# Changing a minibinder against an ArsR family regulator

The target is an ArsR family transcriptional regulator from Corynebacterium.

Target sequence: MADVQTLPQGLTQQAADLFRAISDPTRLKLLYVVAGRGEEHICSHELAEALRLAPPTVTHHMKRLVAVGLVHRHQHGKWAHYHVDPRRFAQLNALIRSLAVPCRFLEDAGHRVEELEHIQP

Starting binder sequence: SDEEVDELLRRLFEVVEEIKNPRLRKIMRIIAVFMKIAFVSLRAARRRAEERGDEARLRELDRLRREDMESVEDIISILREIVREEQ

Predicted complex (target, then binder):
Amino acid sequence: MADVQTLPQGLTQQAADLFRAISDPTRLKLLYVVAGRGEEHICSHELAEALRLAPPTVTHHMKRLVAVGLVHRHQHGKWAHYHVDPRRFAQLNALIRSLAVPCRFLEDAGHRVEELEHIQP
Amino acid sequence: SDEEVDELLRRLFEVVEEIKNPRLRKIMRIIAVFMKIAFVSLRAARRRAEERGDEARLRELDRLRREDMESVEDIISILREIVREEQ
């Protein structure tokens, strides 16, 4: 028998991580540039030039996108290279769709806190 | 088609800007941009698969595009209900 707290908490954590990763204008711009290459790689230097960012800033933001699986990183010699996977976007869009009705319902009815109470002491 | 995607995205951004609650509107702008980026990645990947003649990949990408379009359609429907209730 599955623990109710384990299953809902896992889904809410994934959603929170995703929304935090994409809730930054710079990260969205970086993601847009990488996505425009389809599945072709783009190196960190090219990203830094495209957005006029310092290389450490690119590394910082891309790490957050990699952590949620939106971007894949491959070290190739001196430069990190990045690409996206359209399948992962579809998975995350389906997650957004599946959560939209419950979140709106819970927020409207004031029940979001009640669902989370079963997960927290 | 690309034209259907572009029209669908236009409708998405339109309904997002009709949201009166400023917090929700801001969140939905971010989500709308993310959903648009998914189609950017699909369009680019599809172009590459066409160049290579990779028919299995083209079928997979077309399936993913349909899934993403369905997700956007559902979000639009939910947002229209929210906007209507705000009146």

All structures and binding effects described here are computed predictions, not laboratory measurements.

## Trial 1: F34L/A45V

Here's the takeaway for F34L/A45V: predicted binding deteriorates sharply. Both changes lie in the binder's second helix. Phe34 nestles among the target's Leu18, Ile22, Leu31, Leu70, Phe89, Leu92 and Ile96, while Ala45 meets target Glu39. The variant has no reliable bound structure. Leucine may underfill that hydrophobic pocket, though valine could also be responsible. The starting design remains the parent sequence, the best so far and the basis for the next trial.

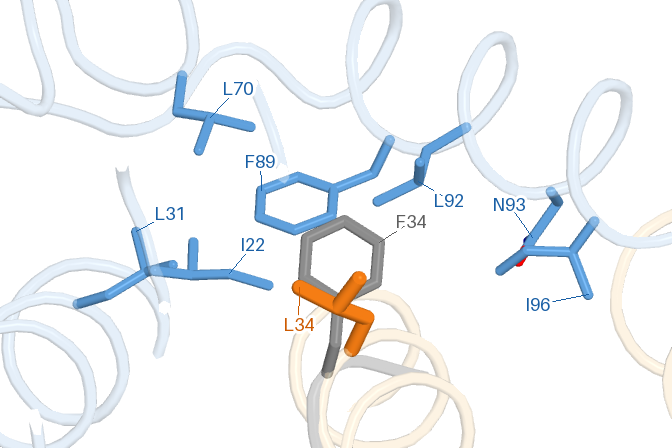
F34L amid target Ile22, Leu31, Phe89 and Ile96, with the old side chain gray, the new one orange and target residues blue. Dashes in these pictures mark polar contacts in a single prediction; only those that persist from model to model count as bonds in the text.

## Trial 2: E67M

My guess is that E67M strengthens predicted binding. In the binder's third helix, glutamate and methionine alike only graze target Ala90. Removing a charge beside this nonpolar residue may help, but the contacts offer no clear explanation. Binder Arg48 even moves near the similarly charged target Arg37. Met67 joins the parent sequence.

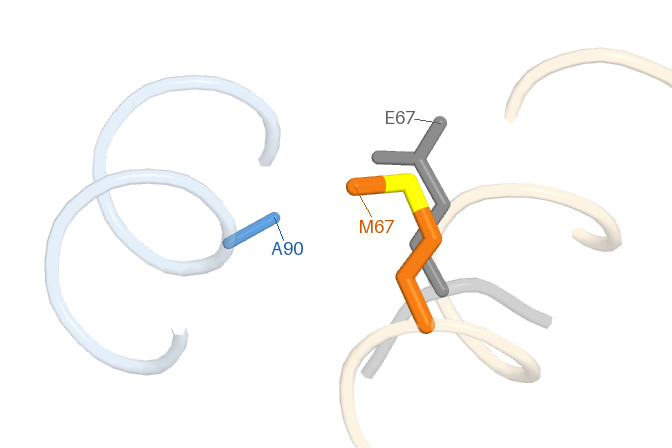
E67M beside target Ala90.

## Trial 3: A44V/L61A

A44V/L61A: a far worse binder, by prediction. In the parent sequence, Ala44 of the second helix rests against target Gly36, and Leu61 of the third against target Pro86. The variant cannot be placed confidently. Valine may crowd a close approach to the target's backbone, or alanine may give up useful hydrophobic contact. Neither change is kept.

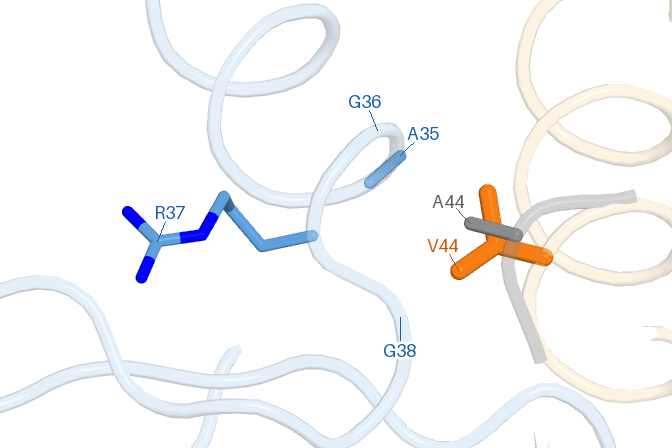
A44V near target Ala35, Gly36, Arg37 and Gly38.

## Trial 4: I27F

The short version for I27F: likely better binding. Ile27, in the binder's second helix, makes no lasting contact with the target, whereas phenylalanine reaches target Phe19. The longer aromatic side chain plausibly extends the hydrophobic interface. Binder Arg48 also no longer sits near target Arg37. Phe27 is carried forward.

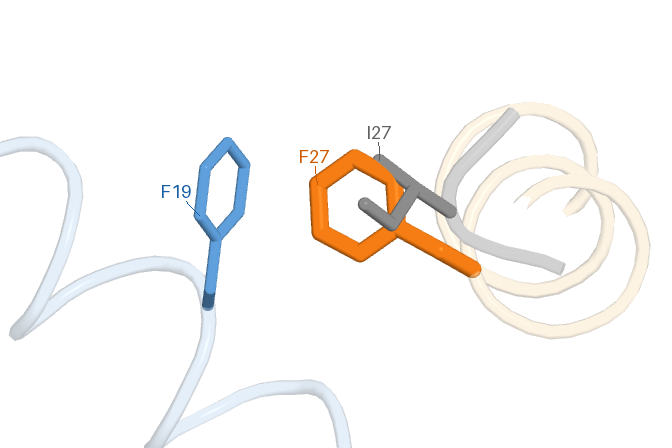
I27F beside target Phe19.

## Trial 5: S41D/S71V

Here's the takeaway for S41D/S71V: computed binding deteriorates greatly. Binder Ser41, in the second helix, lies against target Ala35 and Phe89, and Ser71, in the third, against target Asn93. No dependable complex emerges for the variant. Burying aspartate's charge between nonpolar residues would be costly, although this pair does not isolate that effect. Both serines stay.

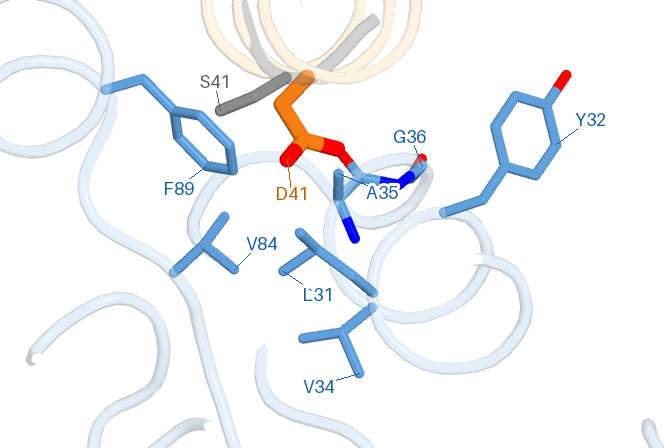
S41D, laid onto the parent sequence's pose, near target Tyr32, Ala35 and Phe89.

## Trial 6: F34V/I37T

My guess is that F34V/I37T drastically weakens predicted binding. Binder Phe34 fills its hydrophobic pocket, and Ile37, a helical turn away, touches target Leu31, Tyr32 and Phe89. With both shrunk and one made polar, the binding mode becomes uncertain. Together with the first trial, this suggests that the pocket needs a large side chain, though position 34 never changes alone. The parent sequence stands.

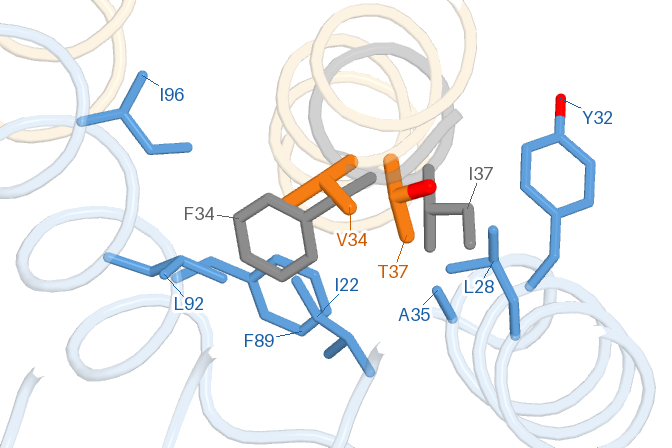
F34V/I37T among target Ile22, Leu28, Tyr32, Phe89 and Ile96.

## Trial 7: M67I

M67I: essentially no change in predicted binding. Isoleucine brushes target Ala90 just as methionine does. Since these differently shaped side chains perform alike, the earlier gain may owe more to losing glutamate than to a specific fit. Met67 stays.

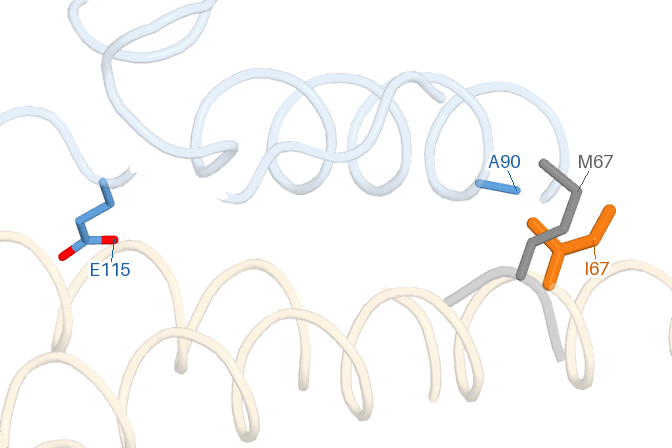
M67I with target Ala90 and Glu115.

## Trial 8: M35N/A44L

The short version for M35N/A44L: likely much worse binding. In the binder's second helix, Met35 leans on target Asn93, and Ala44 skims the target from Ala35 to Gly38. The variant finds no convincing placement. As with valine, a larger residue at 44 may lack room, but replacing methionine with a short polar side chain could matter too. Both changes are dropped.

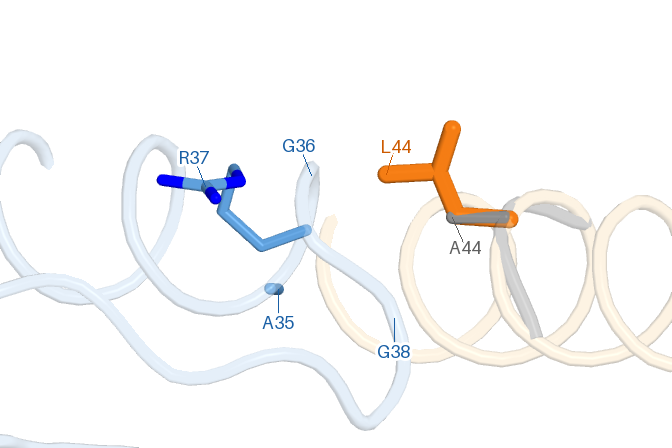
A44L, laid onto the parent sequence's pose, against target Ala35, Gly36, Arg37 and Gly38.

## Trial 9: A45L/L64I

Here's the takeaway for A45L/L64I: modelled binding deteriorates badly. Binder Leu45 keeps alanine's contact with target Glu39 and adds Gly38 and Pro86. In the third helix, Ile64 retains target Pro86 but loses leucine's contact with Arg87.

Nearby, binder Ser41 parts from target Phe89 and binder Leu42 from Pro86. Binder Arg48 loses its salt bridge to target Glu40, while binder Arg52 gains one to Glu39. The helices may be seated less well, though either change could be the cause. Neither is kept.

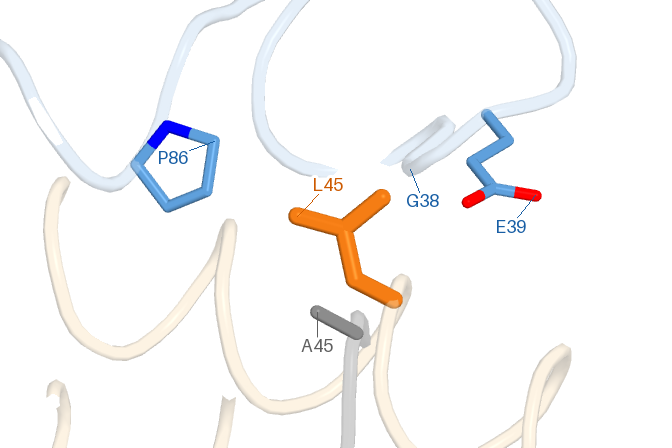
A45L near target Gly38, Glu39 and Pro86.

## Trial 10: I30H/R48Q

My guess is that I30H/R48Q strengthens computed binding. Both lie in the binder's second helix. Ile30 touches target Ile22 and Ser23, whereas histidine touches Ser23 and Leu28 and hydrogen-bonds to the Ser23 backbone.

Binder Gln48 trades arginine's salt bridge with target Glu40 for hydrogen bonds to the backbone of Arg37 and Glu39, still touching Glu40. Binder Arg52 gains a salt bridge to Glu39. Exposed backbone suits such polar side chains, but the credit cannot be divided. Both changes enter the parent sequence.

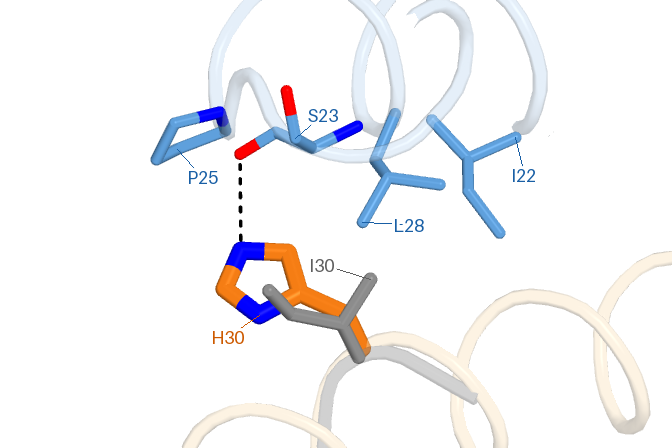
I30H near target Ile22, Ser23, Pro25 and Leu28.

## Trial 11: S71T

S71T: no real change in expected binding. Threonine preserves serine's hydroxyl and its contacts with target Asn93 and Arg97. Target Ile96 gains a contact with binder Met35 and loses one with binder Ile75. A branched side chain apparently fits here, which casts more suspicion on aspartate in S41D/S71V. Ser71 stays.

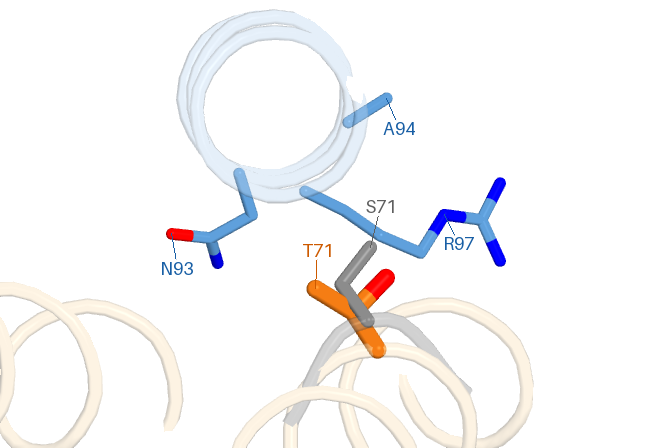
S71T beside target Asn93, Ala94 and Arg97.

## Trial 12: A38Y

The short version for A38Y: likely far worse binding. Ala38, in the binder's second helix, sits against target Phe89, and with tyrosine no trustworthy complex is predicted. This change comes alone, so the loss belongs to it. The ring probably cannot fit where a methyl group already meets the target. Ala38 remains.

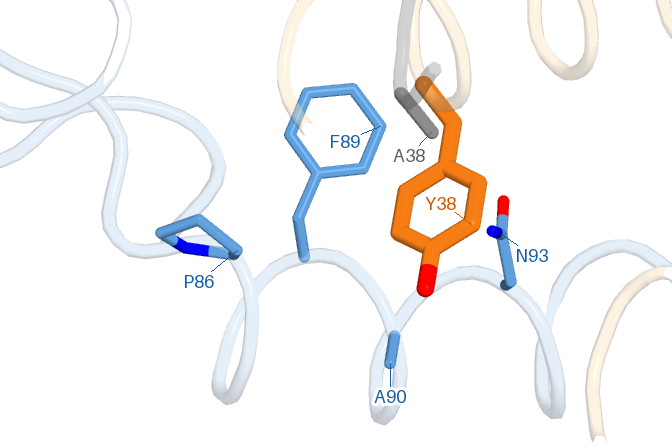
A38Y near target Pro86, Phe89, Ala90 and Asn93.

## Trial 13: A38G/I78V

Here's the takeaway for A38G/I78V: predicted binding holds about steady. Binder Gly38 retains only a faint contact with target Phe89. In the third helix, Val78 keeps isoleucine's contact with target Ala100 but no longer reaches Val101. Both positions seem to tolerate a little trimming, and the parent sequence is unchanged.

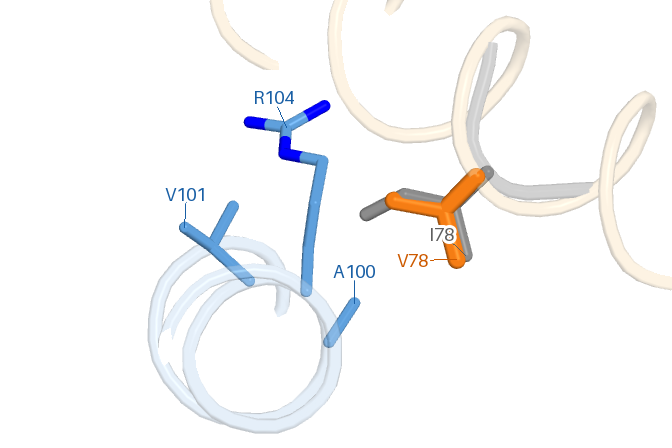
I78V near target Ala100, Val101 and Arg104.

## Trial 14: H30Y

My guess is that H30Y leaves predicted binding roughly unchanged. Tyrosine loses histidine's hydrogen bond to the target Ser23 backbone, but keeps contact with Ser23 and Leu28 and spreads onto Asp24 and Pro25. The wider contact may compensate, so that hydrogen bond appears replaceable. His30 is retained.

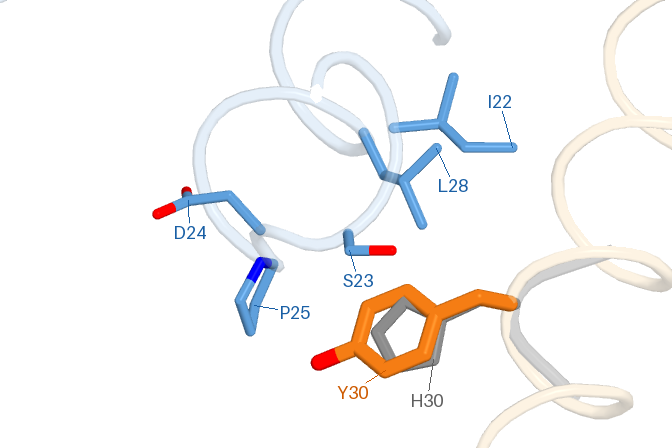
H30Y near target Ser23, Asp24, Pro25 and Leu28.

## Trial 15: A45F/D74A

A45F/D74A: a better binder, as modelled. Where binder Ala45 touches only target Glu39, phenylalanine also covers Gly38, Val84 and Pro86. In the third helix, Ala74 still meets target Arg97 but gives up aspartate's salt bridge. Binder Ala44 settles against target Gly36, while binder Gln48 and Ser71 lose contact with target Glu40 and Arg97, respectively.

The flat ring may suit these target loops, and alanine may stabilize the helix, but neither is tested alone. Bulk at 45 is evidently acceptable, so size alone does not explain the A45L/L64I result. Both changes are carried forward.

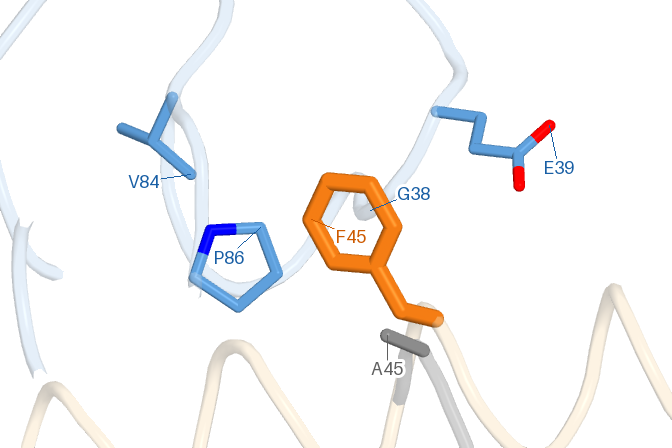
A45F among target Gly38, Glu39, Val84 and Pro86.

## Trial 16: E81W

The short version for E81W: likely no change in binding. Glu81, late in the binder's third helix, has no consistent target partner, and tryptophan only skims target Glu107. A large ring probably gains little without a surface to lie against. Glu81 stays.

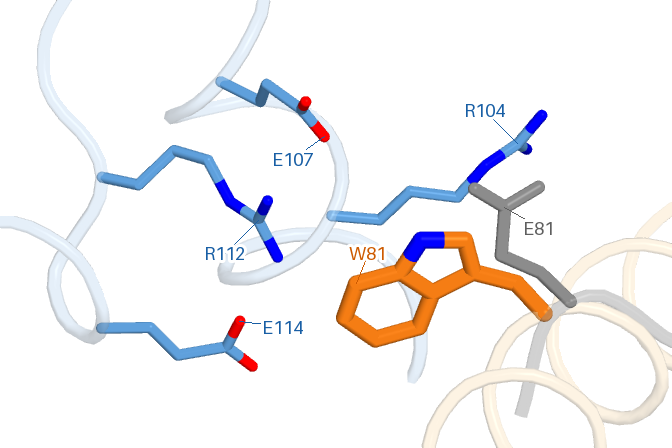
E81W with target Arg104, Glu107, Arg112 and Glu114.

## Trial 17: A38Y

Here's the takeaway for A38Y in the updated parent sequence: predicted binding again deteriorates steeply. This time tyrosine is placed, touching target Ala90 and Asn93 as well as alanine's partner, Phe89. However, binder His30 loses its hydrogen bond to target Ser23, binder Phe34 loses target Leu18, and binder Ala44 loses target Gly36. Losses on both sides suggest that the ring wedges the helix away. Ala38 stays.

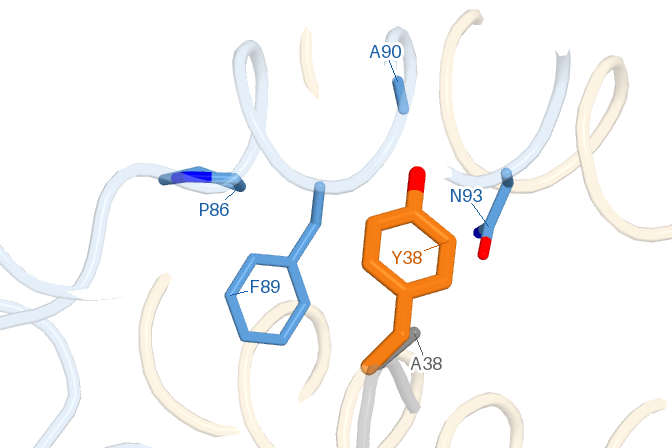
A38Y against target Pro86, Phe89, Ala90 and Asn93.

## The resulting design

The best design carries I27F/I30H/A45F/R48Q/E67M/D74A. It is predicted to bind far better than the starting design, with a confidently modelled interface.

Final binder sequence: SDEEVDELLRRLFEVVEEIKNPRLRKFMRHIAVFMKIAFVSLRAFRRQAEERGDEARLRELDRLRRMDMESVEAIISILREIVREEQ

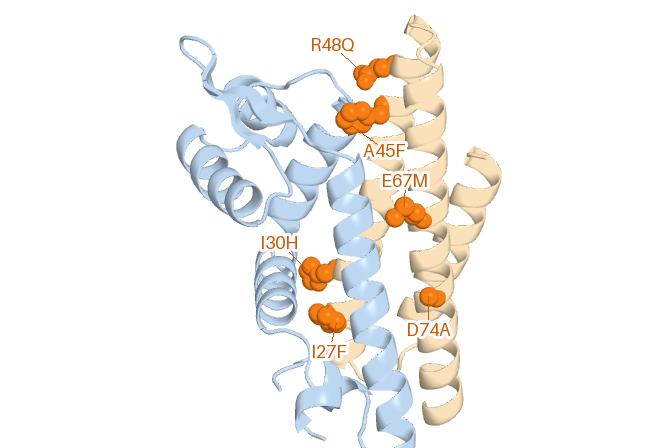
The final complex, with the target pale blue, the binder pale orange and side chains that differ from the start as orange spheres.

## What this target wants

The predictions favor a hydrophobic core on the binder's second helix. Phe34 fills the pocket lined by target Ile22, Leu31, Phe89 and Ile96, supported by binder Ile31 and Ile37. Binder Phe27 extends this surface to target Phe19, and binder Phe45, introduced alongside Ala74, reaches target Val84 and Pro86.

Between these large side chains, small ones are preferred: alanine or glycine at binder position 38 and, on evidence from paired changes, serine at 41 and alanine at 44. At the edges, the models favor histidine or tyrosine at 30 near target Ser23, and glutamine at 48 and arginine at 52 facing the target's Glu39 loop.

On the binder's third helix, Leu64 covers target Pro86 and Arg87, position 67 does better nonpolar than as glutamate, and 71 accepts serine or threonine. The salt bridge from 74 appears dispensable.

The clearest thing to avoid is tyrosine at 38. With less certainty, the predictions also argue against shrinking 34 or 37, placing a charge at 41, or enlarging 44.